Scientist: The target is a bacterial DUF4440 domain-containing protein: MEPCLDTDPALLDVLETLRRLEPIFHRPEQGTRREDFERMTEADFWEVGASGQRYSRNYVLGVLDARHGHIGDAFWQTSDFRCQAIAPDNYLLTYTLAQSTRTTRRATIWRRTADGWKIVYHQGTVVAAT

The starting binder is an antibody Fv: VH: QVQLQESGPGLVKPSETLSLTCTVSGFSLHNVFDHWVRQAPGKGLEWLGVINDKRRTLYNTPFTSRLTISVDTSKNQFSLKLSSVTAADTAVYYCARAVDITFQHWGQGTLVTVSS VL: EIVLTQSPDFQSVTPKEKVTITCRASQAVRDELHWYQQKPDQSPKLLIKHASTLQSGIPSRFSGSGSGTDFTLTINSLEAEDAATYYCQQAYSNLITFGQGTKLEIK

A model of the two together, with the target as the first chain:
Amino acid sequence: MEPCLDTDPALLDVLETLRRLEPIFHRPEQGTRREDFERMTEADFWEVGASGQRYSRNYVLGVLDARHGHIGDAFWQTSDFRCQAIAPDNYLLTYTLAQSTRTTRRATIWRRTADGWKIVYHQGTVVAAT
Amino acid sequence: QVQLQESGPGLVKPSETLSLTCTVSGFSLHNVFDHWVRQAPGKGLEWLGVINDKRRTLYNTPFTSRLTISVDTSKNQFSLKLSSVTAADTAVYYCARAVDITFQHWGQGTLVTVSS
Amino acid sequence: EIVLTQSPDFQSVTPKEKVTITCRASQAVRDELHWYQQKPDQSPKLLIKHASTLQSGIPSRFSGSGSGTDFTLTINSLEAEDAATYYCQQAYSNLITFGQGTKLEIK
Repeated sequence: MEPCLDTDPALLDVLETLRRLEPIFHRPEQGTRREDFERMTEADFWEVGASGQRYSRNYVLGVLDARHGHIGDAFWQTSDFRCQAIAPDNYLLTYTLAQSTRTTRRATIWRRTADGWKIVYHQGTVVAAT
Repeated sequence: QVQLQESGPGLVKPSETLSLTCTVSGFSLHNVFDHWVRQAPGKGLEWLGVINDKRRTLYNTPFTSRLTISVDTSKNQFSLKLSSVTAADTAVYYCARAVDITFQHWGQGTLVTVSS
Repeated sequence: EIVLTQSPDFQSVTPKEKVTITCRASQAVRDELHWYQQKPDQSPKLLIKHASTLQSGIPSRFSGSGSGTDFTLTINSLEAEDAATYYCQQAYSNLITFGQGTKLEIK
């Protein structure tokens, strides 16, 4: 049985804001240099990649910086967005991301700060072939 | 258990359209991604494009104006059309299916020769 | 486009030797680098996924390592049946690319 993924009407403005920032690190309008990615992440940010490997903030920033501003193609589709408040100024955003070799379910913990929105945690999970 | 098989003409004249079909047999799978890859004689593998699980396509940059990939789910088939071919398009053409990120299923390949 | 450069292009090898093939990516691909074996007149076959995970049914003499931009495929005691061309492939980008290939022949 599939879940009901409705967003509380009180969070629809937050949802729209965060939806426009996702998928994270794939939007050149949000900046393409290390310092741009530093502004988008909390100091204790980390993530789990599609392979299940865990990546520190420093590793992720290094990989993004090594792209030298080359944001890949725009071949991705997002859907199934849901936003949930998990603490004051902290939100869980979940969605589906379709790419060329996989579909993944994504979870990002976003924090609203005086300096803008920052990510605390990101995880992708591959949707298995069935 | 899943099998892919390419079919189509082995000889195509210059300037015409190369047309291939990949027939998938075995049980039906969801969340799979179908690709075309080719290999010129004596050369390496060259990715051509994909049709994803949402029926969107992405083509390798050199082929964006000439390549069409499509799917017929009622027949468990997906197809390749490459227009305006030249001798440089002579290759073995593979269909391949990505399952859980990697190309786990490949057709046997079919040689297409572009010649007068 | 992420370019994958393999080294060497060709190697003549003796059975029982340890063989090492490298793949260098023009951009970091984390661990999303995969290895395929292609024997003459055959389709490619997946050997290693996610840099280091051995595909089911592949002999344990094959192993992979690396992350980011530098990756290695190792065959720890070459068998005659391992004569083939080996390709690395990245799936970090939606635009899939393969290395140019490394051909191994038995002396």

How does it sit?

Colleague: All structures and outcomes here are computed predictions, with no binding measured. H: and L: mark the binder's heavy and light chains, each numbered sequentially, and target residues have no prefix.

H:F33 lies along S100 through T103, L:N94 hydrogen-bonds to D73 and S100, and L:E32 forms a salt bridge with R102. CDR-H2 gathers around F75, while CDR-L1 reaches the strand residues E47 and Y55 and the helix carrying Y59 and V63.

Scientist: The first mutant combines L:A28R and L:S93T. The alanine rests against V63, and the serine grazes S100. What's the binding verdict?

Colleague: Unfavorable: much weaker predicted binding. The mutant cannot be placed reliably, so its contacts are unknown. Arginine may crowd the helix, but either swap could be responsible.

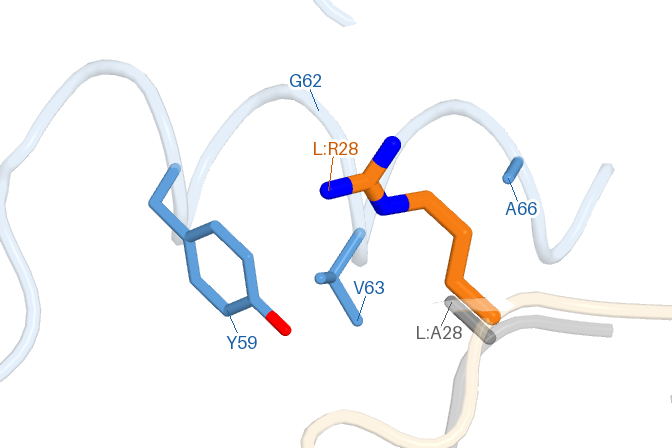
L:A28R near Y59, V63 and A66, with the old side chain gray, the new one orange and target residues blue. These views use one predicted model apiece and draw its polar contacts as dashes; the description keeps to bonds found in a majority of the models.

Scientist: L:Q27 brushes R67, and L:I96 leans on T101. Is binding enhanced by L:Q27K with L:I96A?

Colleague: No, it is predicted to be greatly diminished, with no dependable placement. Lysine might repel R67, or alanine might leave a gap beside T101.

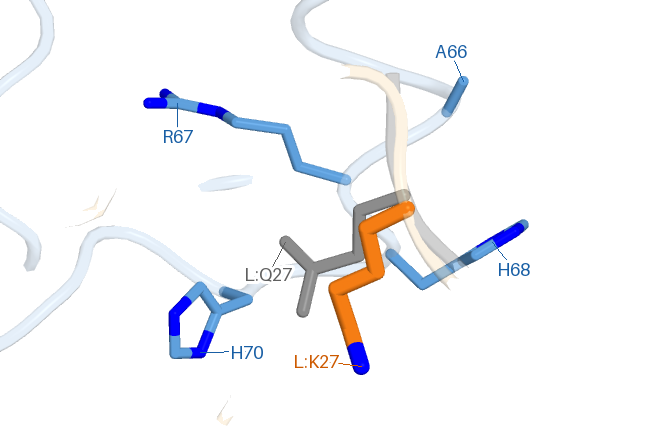
L:Q27K near A66, R67 and H70.

Scientist: L:D31 hydrogen-bonds to S51 and Y55, while L:Y92 just reaches V63 and R67. What do L:D31N and L:Y92I do to the strength of the complex?

Colleague: They weaken it in the prediction, so the start remains the parent sequence. The geometry is uncertain, though neutral asparagine could be a poorer hydrogen-bond acceptor than aspartate, and losing the tyrosine ring may also matter.

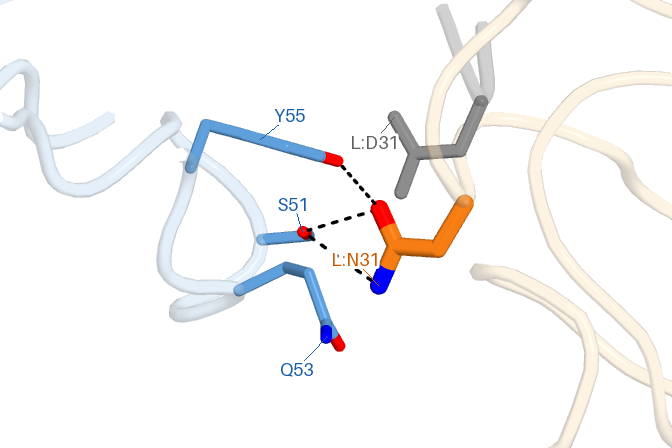
L:D31N beside S51, Q53 and Y55.

Scientist: H:I101 sits against R102, and L:A91 skims T101. Do H:I101M and L:A91I make this a better binder?

Colleague: Yes, they are predicted to, and both enter the parent sequence. In CDR-H3, methionine contacts A50 and V126 as well as R102, and its backbone hydrogen-bonds to that of T101. L:I91 settles against T101. Elsewhere, H:N31 gains a hydrogen bond to T103, and H:K54 leaves Q77. The pair probably fills space around the target loop more fully, though I can't divide the credit.

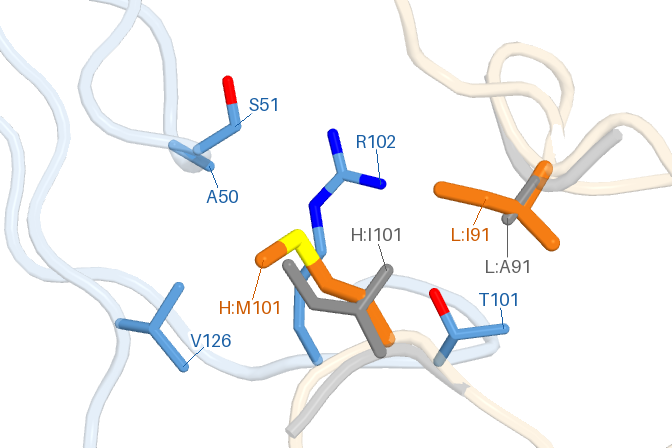
H:I101M and L:A91I among A50, T101, R102 and V126.

Scientist: H:H30 pairs backbone to backbone with T130. H:R56 lies against F75 and hydrogen-bonds to the backbone of A74 and F75. Do H:H30T and H:R56E raise, lower or preserve binding?

Colleague: They lower predicted binding sharply. Threonine still hydrogen-bonds to T130, but glutamate contacts Q77 and gives up A74 and F75. Unlike arginine, it cannot donate hydrogen bonds to backbone carbonyls, which may explain the loss.

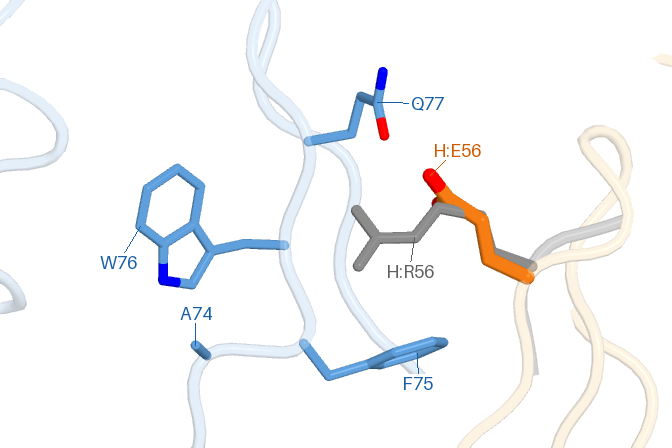
H:R56E near A74, F75 and Q77.

Scientist: H:S28, like H:H30, hydrogen-bonds to the backbone of T130. What would you expect H:S28T with H:H30Y to do to binding, if anything?

Colleague: Probably nothing, so the parent sequence stays. H:T28 only grazes T130 and the bond from H:N31 to T103 disappears, but H:Y30 keeps the backbone pairing, which presumably depends little on the side chain.

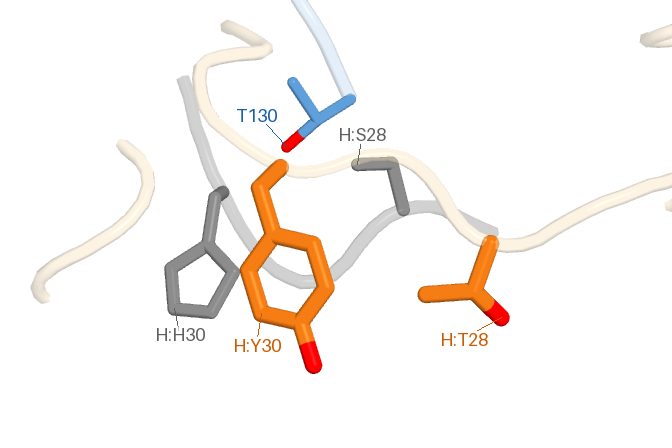
H:H30Y and H:S28T beside T130.

Scientist: H:M101 touches A50, R102 and V126. L:N94 hydrogen-bonds to D73 and S100 and nestles against F75 and Q99. What's the verdict on H:M101D with L:N94D?

Colleague: Indifferent: no real change in computed binding, and the pair is set aside. H:D101 loses A50 and V126 but forms a salt bridge with R102. L:D94 keeps S100 and loses D73, a fellow acid. Gains and losses may cancel.

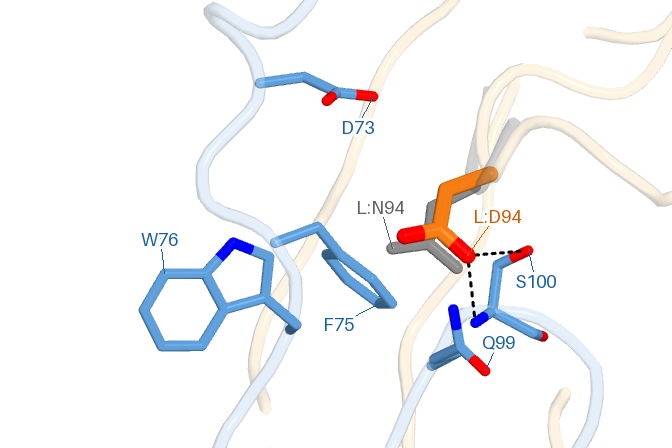
L:N94D near D73, F75, Q99 and S100.

Scientist: The ring of H:F33 covers S100 through T103. Is binding enhanced by H:F33R?

Colleague: No, modelled binding is greatly diminished. Arginine hydrogen-bonds to T103 and the backbone of Q99 and R102, but packs against only S100 and T101, and H:R56 loses its hold on F75. The new polar bonds apparently cannot replace a well-fitted ring, and a positive charge near R102 may add a cost.

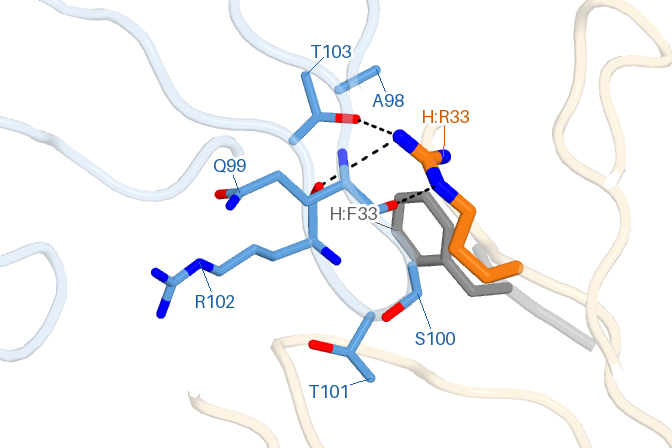
H:F33R along the target stretch from A98 to T103.

Scientist: H:L58 rests on F75, and L:I96 now lightly contacts S100 and T101. What do H:L58G and L:I96E do to the complex?

Colleague: They are predicted to weaken it severely, leaving no trustworthy arrangement. Glycine removes a nonpolar side chain, and glutamate may bury an unpaired charge. Either could be costly.

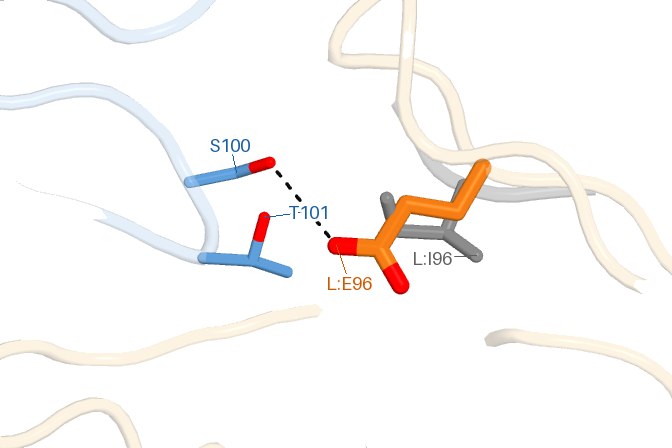
L:I96E beside S100 and T101.

Scientist: L:R30 makes a salt bridge with E47 and lies against Y55 and V63. Does L:R30Y make a better binder?

Colleague: Yes, by prediction, and it joins the parent sequence. Tyrosine hydrogen-bonds to E47, retains Y55 and V63, and adds Y59. The backbones of L:G68 and H:L29 also gain hydrogen bonds, to Y59 and T130 respectively. This largely aromatic and nonpolar patch seems to suit a ring with a polar tip, even at the price of a salt bridge.

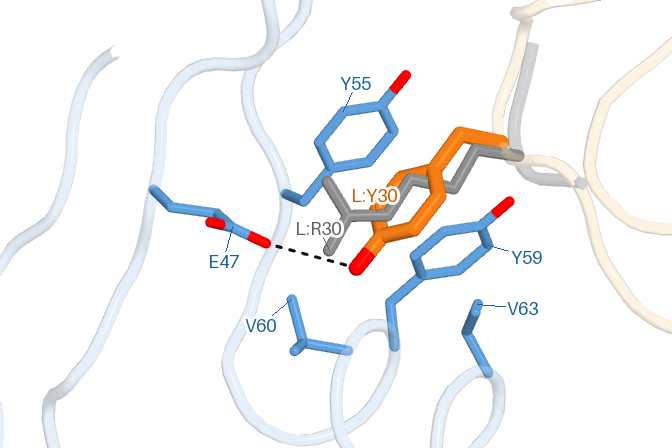
L:R30Y among E47, Y55, Y59 and V63.

Scientist: H:F33 now covers S100 through R102, and L:N94 still bonds to D73 and S100. Do H:F33Y and L:N94Y raise, lower or preserve binding?

Colleague: They lower it greatly in the prediction, and the binding mode is unresolved. Both add bulk near S100, so crowding is plausible, but I can't assign it to one swap.

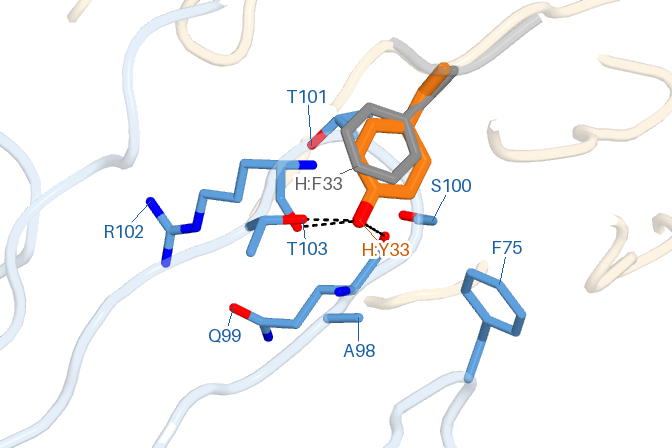
H:F33Y near F75, S100, T101 and R102.

Scientist: H:L58 and L:N94 both touch F75, with the asparagine also holding D73 and S100. What would you expect from H:L58Y with L:N94D?

Colleague: Probably stronger binding, and the parent sequence takes both. H:Y58 lies against S100. L:D94 contacts A74 and hydrogen-bonds to the backbone of S100 and T101 and to the T101 side chain. L:I96 closes on T101, though H:N31, H:H35 and H:R56 lose hydrogen bonds.

A carboxylate suits backbone amides and a threonine hydroxyl. Yet L:N94D brought no net gain alongside H:M101D, so the benefit may come from tyrosine or depend on the combination.

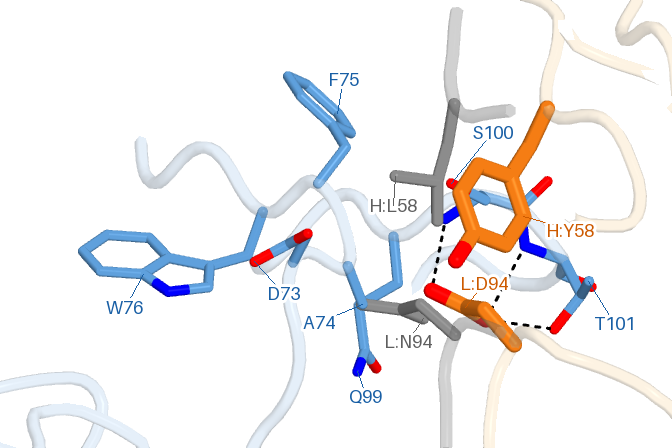
L:N94D and H:L58Y near A74, F75, S100 and T101.

Scientist: H:F33 still lies across S100, T101 and R102. What's the binding verdict on H:F33L?

Colleague: Unfavorable: far weaker computed binding, with no reliable structure of the complex. Leucine is also hydrophobic, which suggests that this site needs the broad, flat shape of phenylalanine.

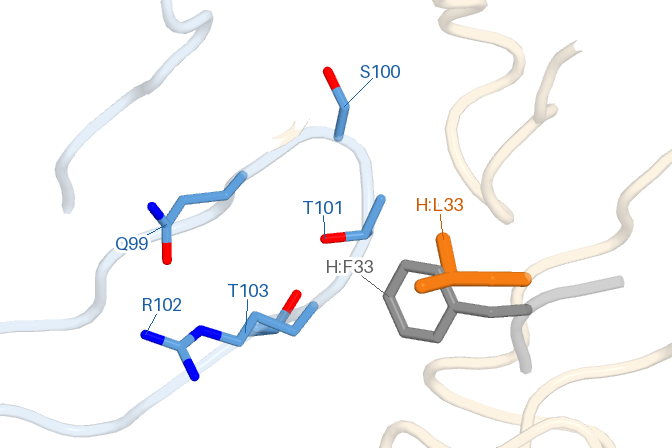
H:F33L beside S100, T101 and R102.

Scientist: H:H30 retains its backbone bond with T130. Is binding enhanced by H:H30T alone?

Colleague: No, it is predicted to be essentially unaltered, so histidine stays. Threonine keeps that bond and adds others to T130, perhaps worth little at an exposed chain end. This points to H:R56E as the trouble in the earlier pair, although the parent sequence has changed since.

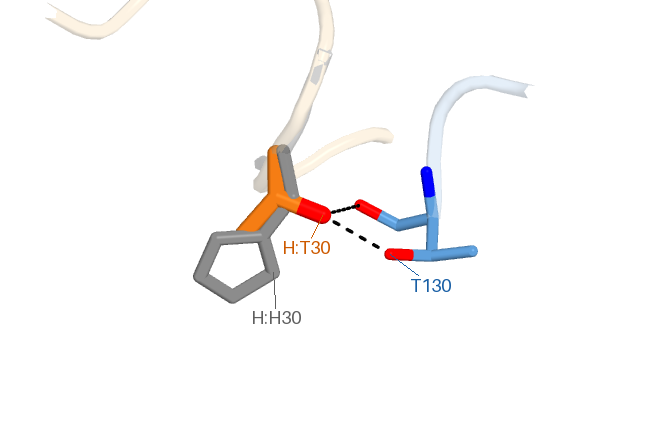
H:H30T next to T130.

Scientist: H:F33 spans S100 through R102, and H:Y58 meets S100. What do H:F33W and H:Y58M do to the strength of the complex?

Colleague: They are expected to weaken it greatly, and the placement is too uncertain to read contacts. Tryptophan may be too large, or methionine may poorly replace the tyrosine ring.

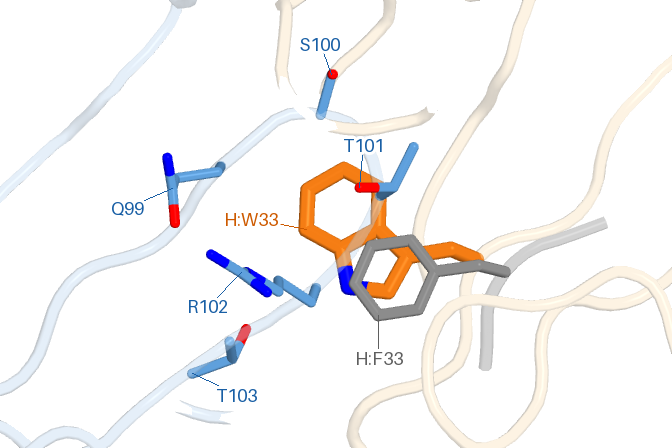
H:F33W along the target stretch from Q99 to T103.

Scientist: Which design comes out best overall?

Colleague: The one carrying H:L58Y, H:I101M, L:R30Y, L:A91I and L:N94D. It is predicted to bind far better than the start, with a confidently modelled interface: VH: QVQLQESGPGLVKPSETLSLTCTVSGFSLHNVFDHWVRQAPGKGLEWLGVINDKRRTYYNTPFTSRLTISVDTSKNQFSLKLSSVTAADTAVYYCARAVDMTFQHWGQGTLVTVSS VL: EIVLTQSPDFQSVTPKEKVTITCRASQAVYDELHWYQQKPDQSPKLLIKHASTLQSGIPSRFSGSGSGTDFTLTINSLEAEDAATYYCQQIYSDLITFGQGTKLEIK

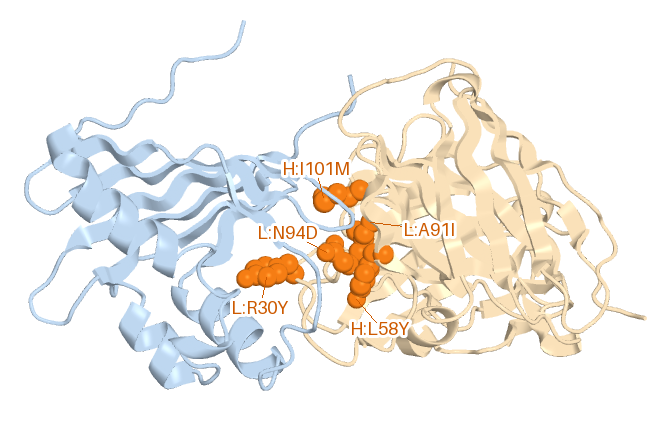
The whole final complex, with the target pale blue, the binder pale orange and side chains that differ from the start as orange spheres.

Scientist: What does this target want from a binder?

Colleague: The predictions favor a close fit around the S100 to R102 loop. That means phenylalanine at H:33, methionine at H:101 paired with isoleucine at L:91, and tyrosine at H:58 paired with aspartate at L:94. Nonpolar L:I96 supports T101, acidic L:E32 meets R102, and H:R56 covers nearby F75. On the patch formed by E47, Y55, Y59 and V63, they favor tyrosine at L:30, with L:D31 hydrogen-bonding beside it. H:30 is tolerant, apparently because it works through its backbone.

They argue most clearly against arginine or leucine at H:33. Glutamate at H:56, glycine at H:58, and alanine or glutamate at L:96 also look risky, though that evidence comes only from paired swaps.